The target is a RelE/StbE family addiction module toxin from Bacilli.

Target sequence: MNEYRIEVSESAQNDLREIVRYIQTDLTSPGTAEHFLDGIEKMLEQLAFMPQKFQYVRDDYLASKEYRYTRYKSYLIFYTVDDNHHFVYIHRILNSSRQWEYLI

Starting nanobody, numbered sequentially along the chain: DVQLVESGGGLVHPGGSLRLSCAASGRTDNVETMGWFRQAPGKDREFVAAIRLLVGKAYYADSVQGRFTISRDNDKNSVYLQMNSLKPEDTAVYYCAATPTFFRAKPEDYYAYWGRGTQVTVSS

A model of the two together, with the target as the first chain:
Amino acid sequence: MNEYRIEVSESAQNDLREIVRYIQTDLTSPGTAEHFLDGIEKMLEQLAFMPQKFQYVRDDYLASKEYRYTRYKSYLIFYTVDDNHHFVYIHRILNSSRQWEYLI
Amino acid sequence: DVQLVESGGGLVHPGGSLRLSCAASGRTDNVETMGWFRQAPGKDREFVAAIRLLVGKAYYADSVQGRFTISRDNDKNSVYLQMNSLKPEDTAVYYCAATPTFFRAKPEDYYAYWGRGTQVTVSS
């Protein structure tokens, strides 16, 4: 079983930074921010070994582009898989309550 | 771009201590993880320690756990490696490294920026 390389987009890195800032500052909970990032890291580890594990998004257009997602707490991790080059591209990490169809 | 400058290497006796420093400059606003790797003569470069700058989470190789402590000073864009109870096996060139990603602090191929290295020699 070949491990996939994880590529995290600049947008997804910014998404993570904003979520962490919110947790640390607005919720004043630094321990929760660390736990959140640990959870994200565990999800990305799963994708590195079994990237086809999670379902396509339910939007017809995005599904036709093979966008998949997984959930961690209230957040969705949107990604695509390049089987030819063995990498997973993380596009966005967005709160599930947002209109993410227009943000991806 | 990001430039990394290490300092604090040297010669110490077994059981001694050293404190390594790494200062980052340039486009440091995108650096999320900084760490230390080391390479002994004739060996592959190996992970030593890393810290996520935003939350302060530290990671250590098993071989240094309990002896080394990584810390950060975000105001100075710097990280430090306090190395205690040094052993001859710790002799190596120590490299500072940095990456914009939150993912995987240990594999070196996830690190985008590298310093030139500083020599640490533990010998009687």

Every structure here, and every gain, loss or tie, is a computational estimate rather than a measurement.

## Variant 1: F102L

The nanobody's F102, in CDR3, rested against the target's helical residues L16 and L37. Replacing it with leucine was predicted to be harmful. L102 kept L16 but lost L37, suggesting that the smaller side chain could not span this hydrophobic patch.

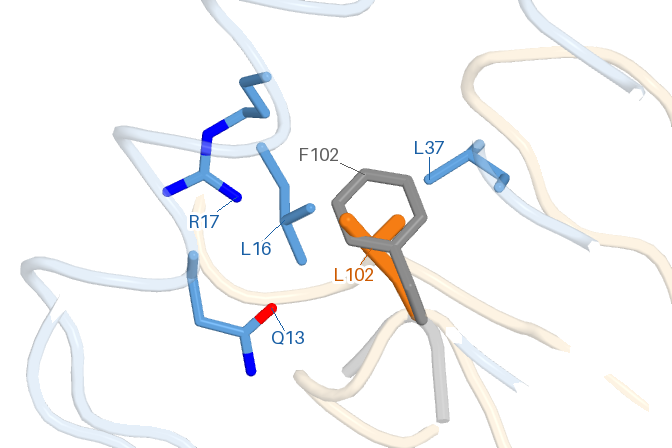
F102L near target L16 and L37, with the old side chain gray, the new one orange and target residues blue. Here and below, any dashes link polar atoms that lie close in one sampled model; the text follows the consensus of the predictions, so the two can differ.

## Variant 2: F102M and R104I

F102M was paired with R104I, which replaced a CDR3 arginine that formed salt bridges with target E3 and E45 and a backbone hydrogen bond to E41. The variant ranked lower than the starting design. Its placement on the target was uncertain, so neither substitution could be blamed individually.

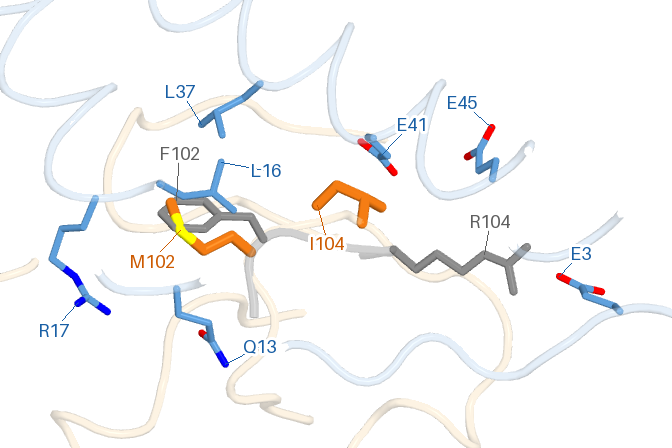
F102M and R104I among target E3, L16, L37, E41 and E45.

## Variant 3: K57N and D109E

In CDR2, K57 paired with the target's acidic E34 and D38. In CDR3, D109 held target R5 through a salt bridge and a backbone hydrogen bond. Together, K57N and D109E were predicted to be harmless. Those salt bridges vanished, though N57 still touched E34 and E109 kept the backbone bond. The binder's R104 switched from E3 and E45 to D38 and E41, perhaps compensating.

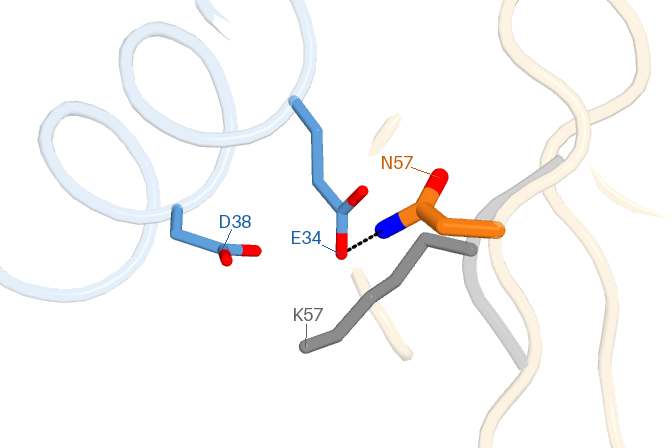
K57N beside target E34 and D38.

## Variant 4: V55L and F102D

V55L enlarged a CDR2 residue nestled against target A33, E34 and L37, while F102D put an acid where the ring met L16 and L37. The pair was computed to be strongly unfavorable. No reliable complex emerged. A charge on a hydrophobic patch is a plausible cause, but the leucine may have contributed.

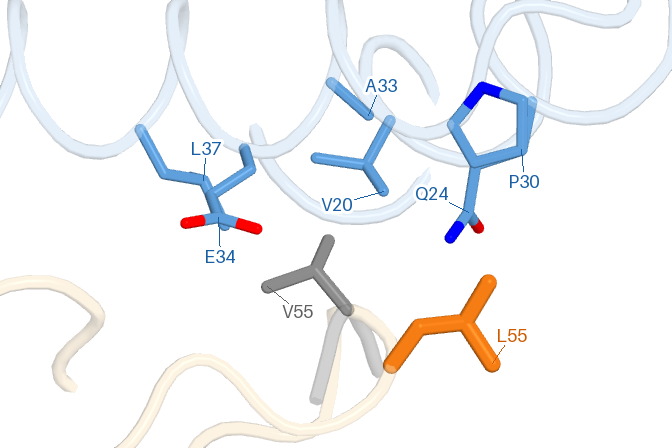
V55L, overlaid on the earlier design's pose, near target A33, E34 and L37.

## Variant 5: F102L and F103L

F102L returned alongside F103L, at the neighboring CDR3 ring that lay against target I6, E41, L44 and E45. This variant underperformed in silico, and its binding geometry was unresolved. Since F102L was already unfavorable alone, the result said little about F103L.

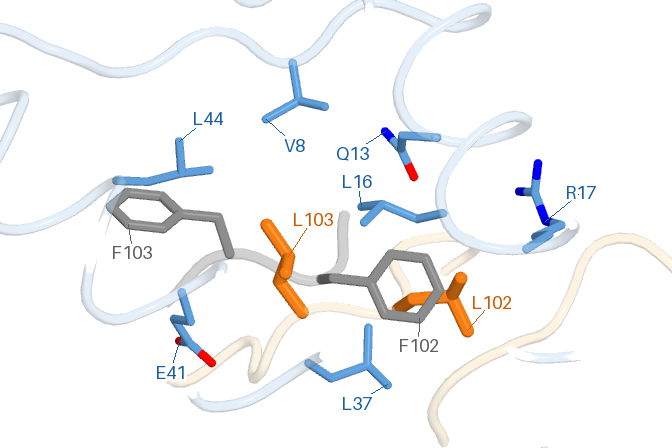
F102L and F103L among target L16, L37, E41 and L44.

## Variant 6: F103K

F103K alone exchanged the ring touching target I6, E41, L44 and E45 for a flexible, positive side chain. The ranking was essentially unchanged. K103 formed a salt bridge with target E7, despite sitting near the like-charged R5, and several polar contacts shifted elsewhere. The new ion pair may have offset the lost packing.

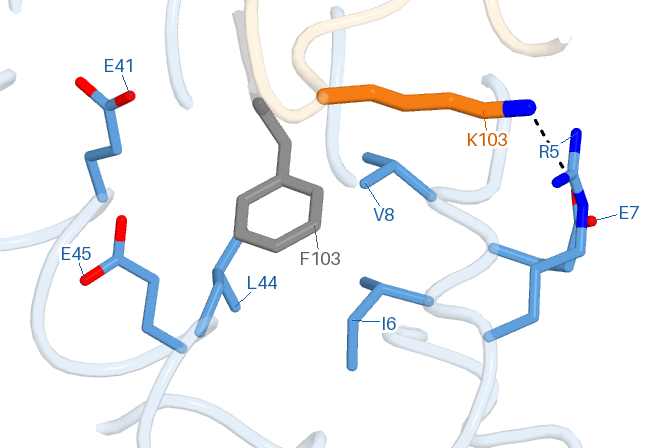
F103K with target R5, I6, E7, E41, L44 and E45.

## Variant 7: F102Q and R104V

Glutamine replaced F102 at the target's L16 and L37, and valine replaced R104, the partner of target E3 and E45. The combination was predicted to be harmful. Q102 still reached both leucines, and V104 kept the backbone bond to E41 but had no salt bridges. Either the polar amide on a greasy surface or the lost charge could have been responsible.

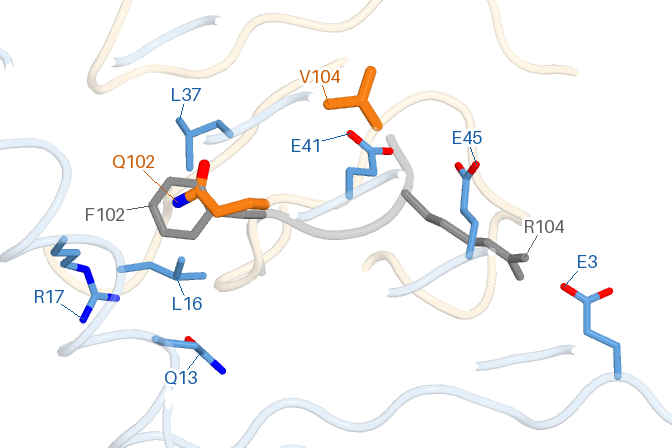
F102Q and R104V among target E3, L16, L37, E41 and E45.

## Variant 8: E32D and Y110F

E32D shortened a CDR1 acid paired with target R17. Y110F removed the hydroxyl from a CDR3 tyrosine that leaned on target R5 and hydrogen-bonded to the backbone of I6. The variant ranked lower. D32 preserved its salt bridge, whereas F110 lost persistent contact with the target. This hinted that the hydroxyl anchored the ring, although Y110F was never tested alone.

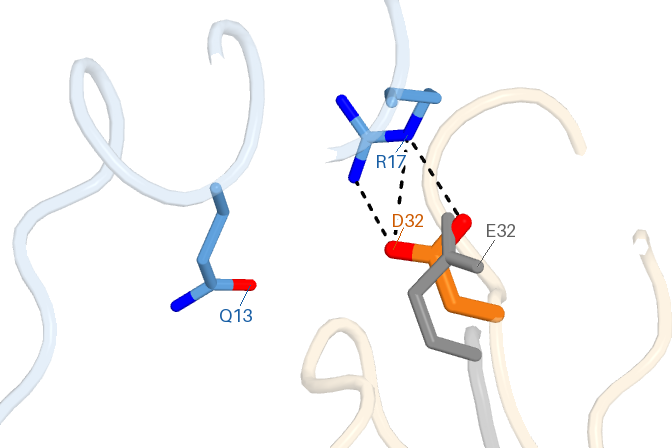
E32D beside target Q13 and R17.

## Variant 9: F102S and F103Y

F102S removed the ring from target L16 and L37, while F103Y added a hydroxyl to the ring beside target I6 and L44. The variant underperformed by a wide margin in silico. It could not be docked with confidence. Serine probably covered too little of the leucine patch, but the tyrosine's share was unknown.

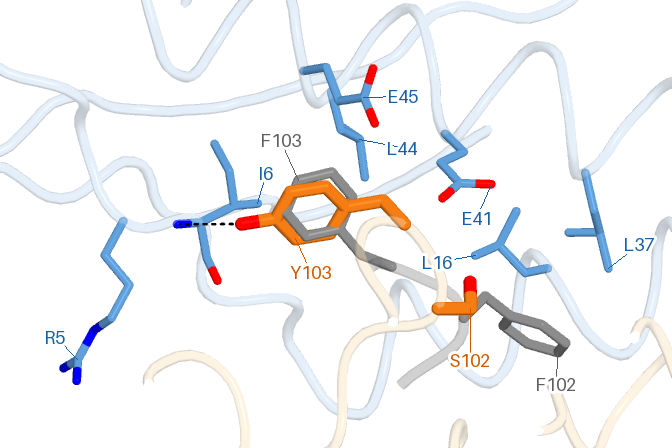
F102S and F103Y among target I6, L16, L37, E41 and L44.

## Variant 10: R104G

R104G deleted the side chain that bridged to target E3 and E45. It was computed to be unfavorable. G104 made no lasting contact with the target, so the arginine's interactions apparently went unreplaced. Glycine may also have loosened the loop.

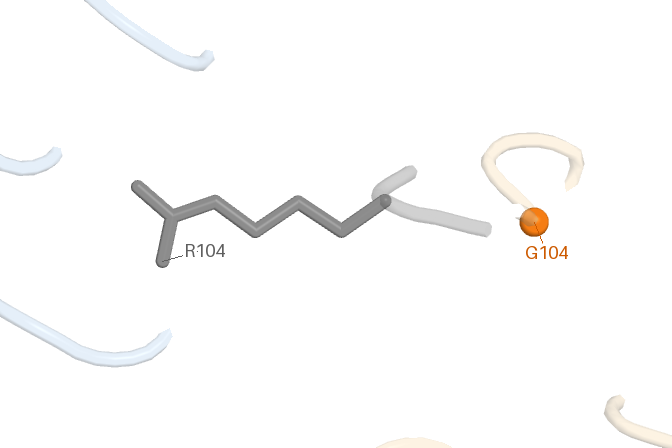
R104G, with the old binder overlaid on the new pose and no target residue near enough to draw.

## Variant 11: R52L and T101N

R52, in CDR2, lay against target L37 and formed salt bridges with D38 and E41, while T101, in CDR3, only grazed V8 and Q13. R52L with T101N was predicted to be neutral. L52 merely brushed L37, but N101 hydrogen-bonded to Q13, and the binder's F103 shifted from I6 toward L16, L37 and I40. These gains may have balanced the losses.

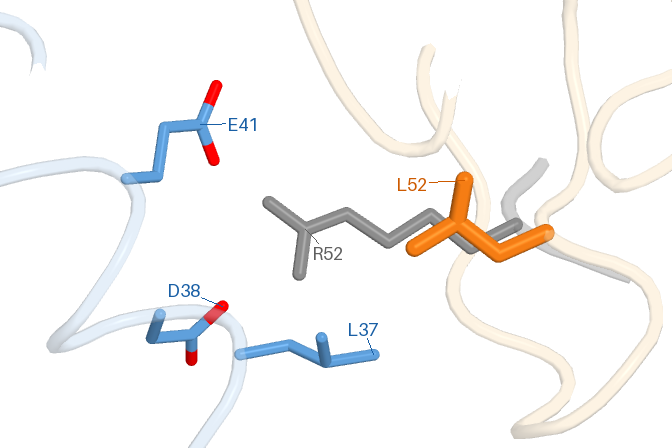
R52L near target L37, D38 and E41.

## Variant 12: F102M

This time methionine replaced F102, at target L16 and L37, with no other substitution. It ranked lower than the starting design, still the running best. M102 touched both leucines, so simply reaching them was evidently insufficient. A broad, rigid ring probably suited the surface better than a flexible chain.

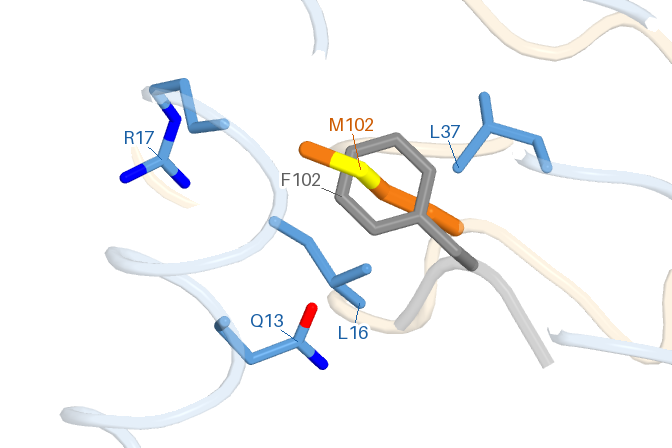
F102M with target Q13, L16, R17 and L37.

## Variant 13: P107R

P107R changed a CDR3 proline that had no persistent contact with the target. The substitution was predicted to be helpful and was carried into the running best. R107 formed a salt bridge with E3, in a loop near the target's N-terminus. Putting an idle position to work apparently outweighed losses elsewhere, including the salt bridge between the binder's D109 and target R5.

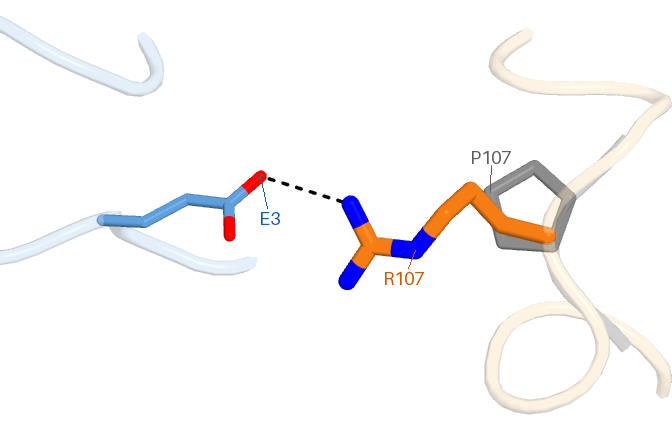
P107R beside target E3.

## Variant 14: R104F

With R107 in place, R104F traded the salt bridges to target E3 and E45 for an aromatic ring. It outperformed the running best in silico and was kept. F104 settled against target I6 and L44 and made a backbone hydrogen bond to E41, while the binder's F102 shifted toward R17 and L37.

The ring likely supplied hydrophobic contact that glycine could not. R107 may also have made the old charge dispensable by covering E3. Isoleucine and valine had been tried only without R107, and alongside F102 substitutions, so they offered no clean comparison.

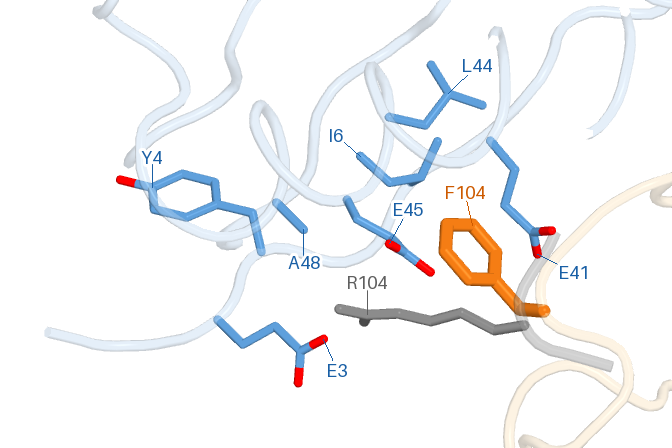
R104F among target E3, I6, E41, L44 and E45.

## Variant 15: R107K

R107K swapped the binder's new partner for target E3 for another basic residue. The ranking hardly moved, and arginine stayed. K107 made the same salt bridge, suggesting that a long, positive side chain was what mattered.

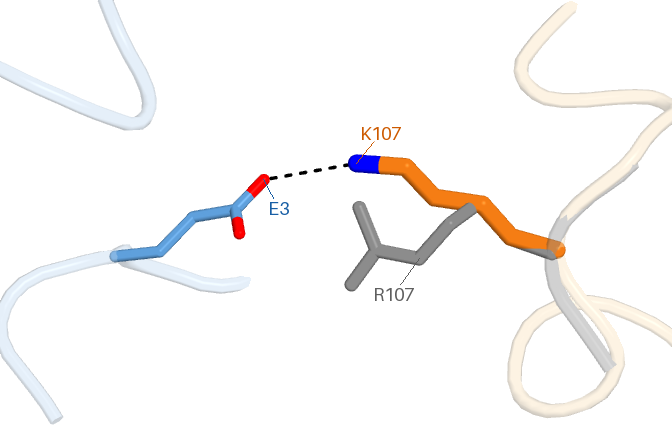
R107K beside target E3.

## Variant 16: T99S and P100R

In CDR3, T99 made no regular contact with the target, and P100 only skimmed its Q13. T99S with P100R was computed to be favorable, and both joined the running best. S99 stayed out of contact, while R100 made a backbone hydrogen bond to Q13, as proline had in the starting design. Removing proline may have let the loop settle better, but the substitutions were not tested separately.

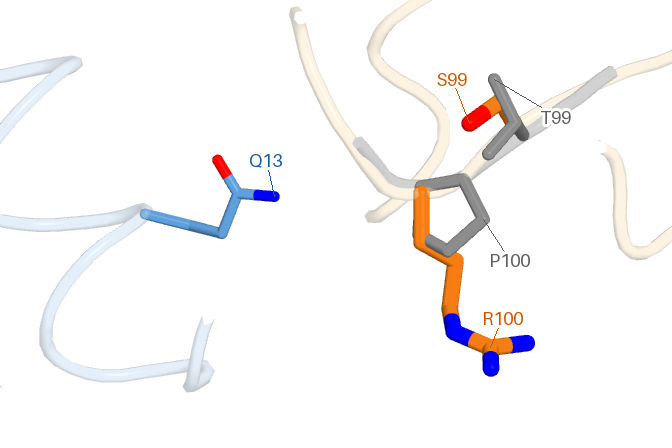
T99S and P100R near target Q13.

## Variant 17: D109S

The binder's D109 now held target R5 only through a backbone hydrogen bond. D109S was predicted to be harmless, though it was not adopted. Serine kept that bond, and the binder's F104 gained contact with E45. A bond made through the backbone plausibly had little need for an acidic side chain.

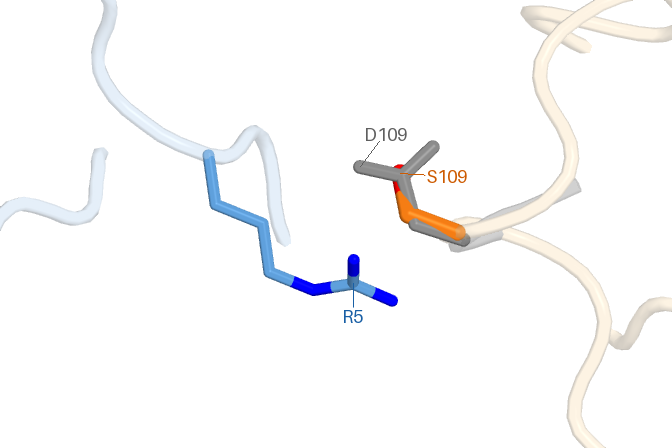
D109S beside target R5.

## Variant 18: E32Q

E32Q neutralized the CDR1 acid paired with target R17. It ranked level with the running best, which stayed unchanged. Q32 hydrogen-bonded to R17 instead, so a polar partner seemed sufficient even without the charge.

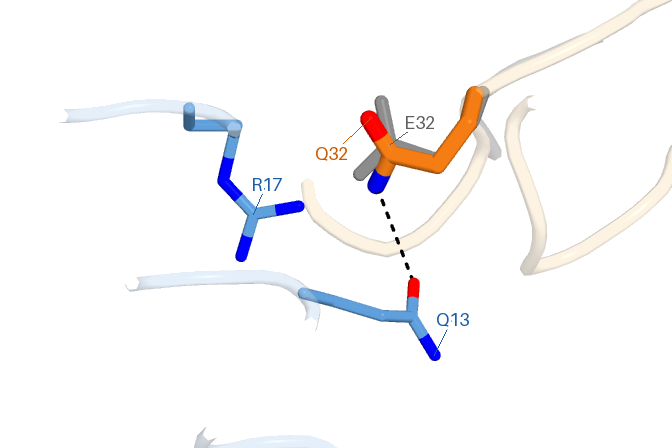
E32Q beside target Q13 and R17.

## Variant 19: T33A and D109S

T33A altered a CDR1 residue with no sustained target contact, and D109S revisited the backbone link to target R5. The pair was predicted to be harmful. S109 kept its bond and A33 remained out of contact, but the binder's F102 lost L37. Because D109S alone was neutral, suspicion fell on T33A or the combination. Threonine may have supported the loops indirectly, though the contacts did not show how.

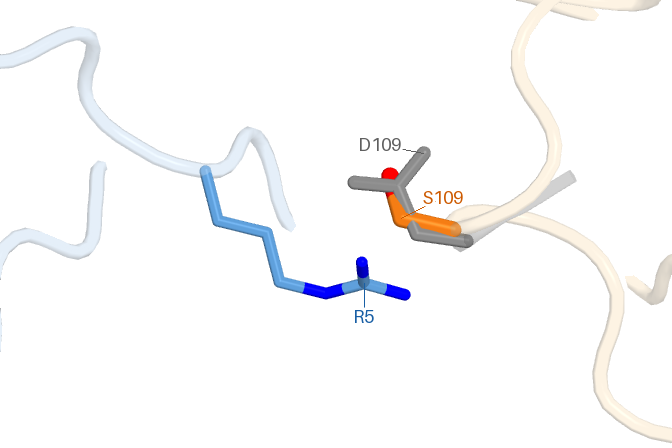
D109S near target R5.

## What this target wants from a binder

The best design came from variant 16. It carried T99S, P100R, R104F and P107R, and ranked far higher than the start, with a confidently predicted interface.

Final sequence: DVQLVESGGGLVHPGGSLRLSCAASGRTDNVETMGWFRQAPGKDREFVAAIRLLVGKAYYADSVQGRFTISRDNDKNSVYLQMNSLKPEDTAVYYCAASRTFFFAKREDYYAYWGRGTQVTVSS

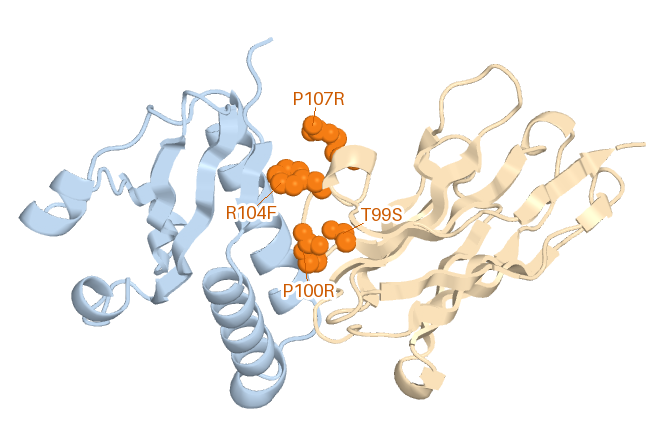
The final complex, with the target pale blue, the binder pale orange and side chains that differ from the start as orange spheres.

The predictions favored an aromatic CDR3 core. F102 covered target L16 and L37, F103 lay against V8, L16, L37, I40 and L44, and F104 met I6 and L44. Position 102 was the most clearly demanding, as every variant that altered it ranked lower. Position 103 tolerated lysine, at least in the starting design.

Around that core, the predictions favored arginine or lysine at 107 for target E3, an acid or amide at 32 for R17, and probably tyrosine at 110 for the I6 backbone. Serine at 99 and arginine at 100 helped as a pair, while 109 accepted several polar side chains. In CDR2, L54 and V55 added packing against the target's helices. R52 and K57 paired with its acids, though each was replaced without net cost in a double substitution.

The changes to avoid, by these estimates, were losing the ring at 102, stripping 104 down to glycine and, less certainly, removing the hydroxyl at 110 or the threonine at 33.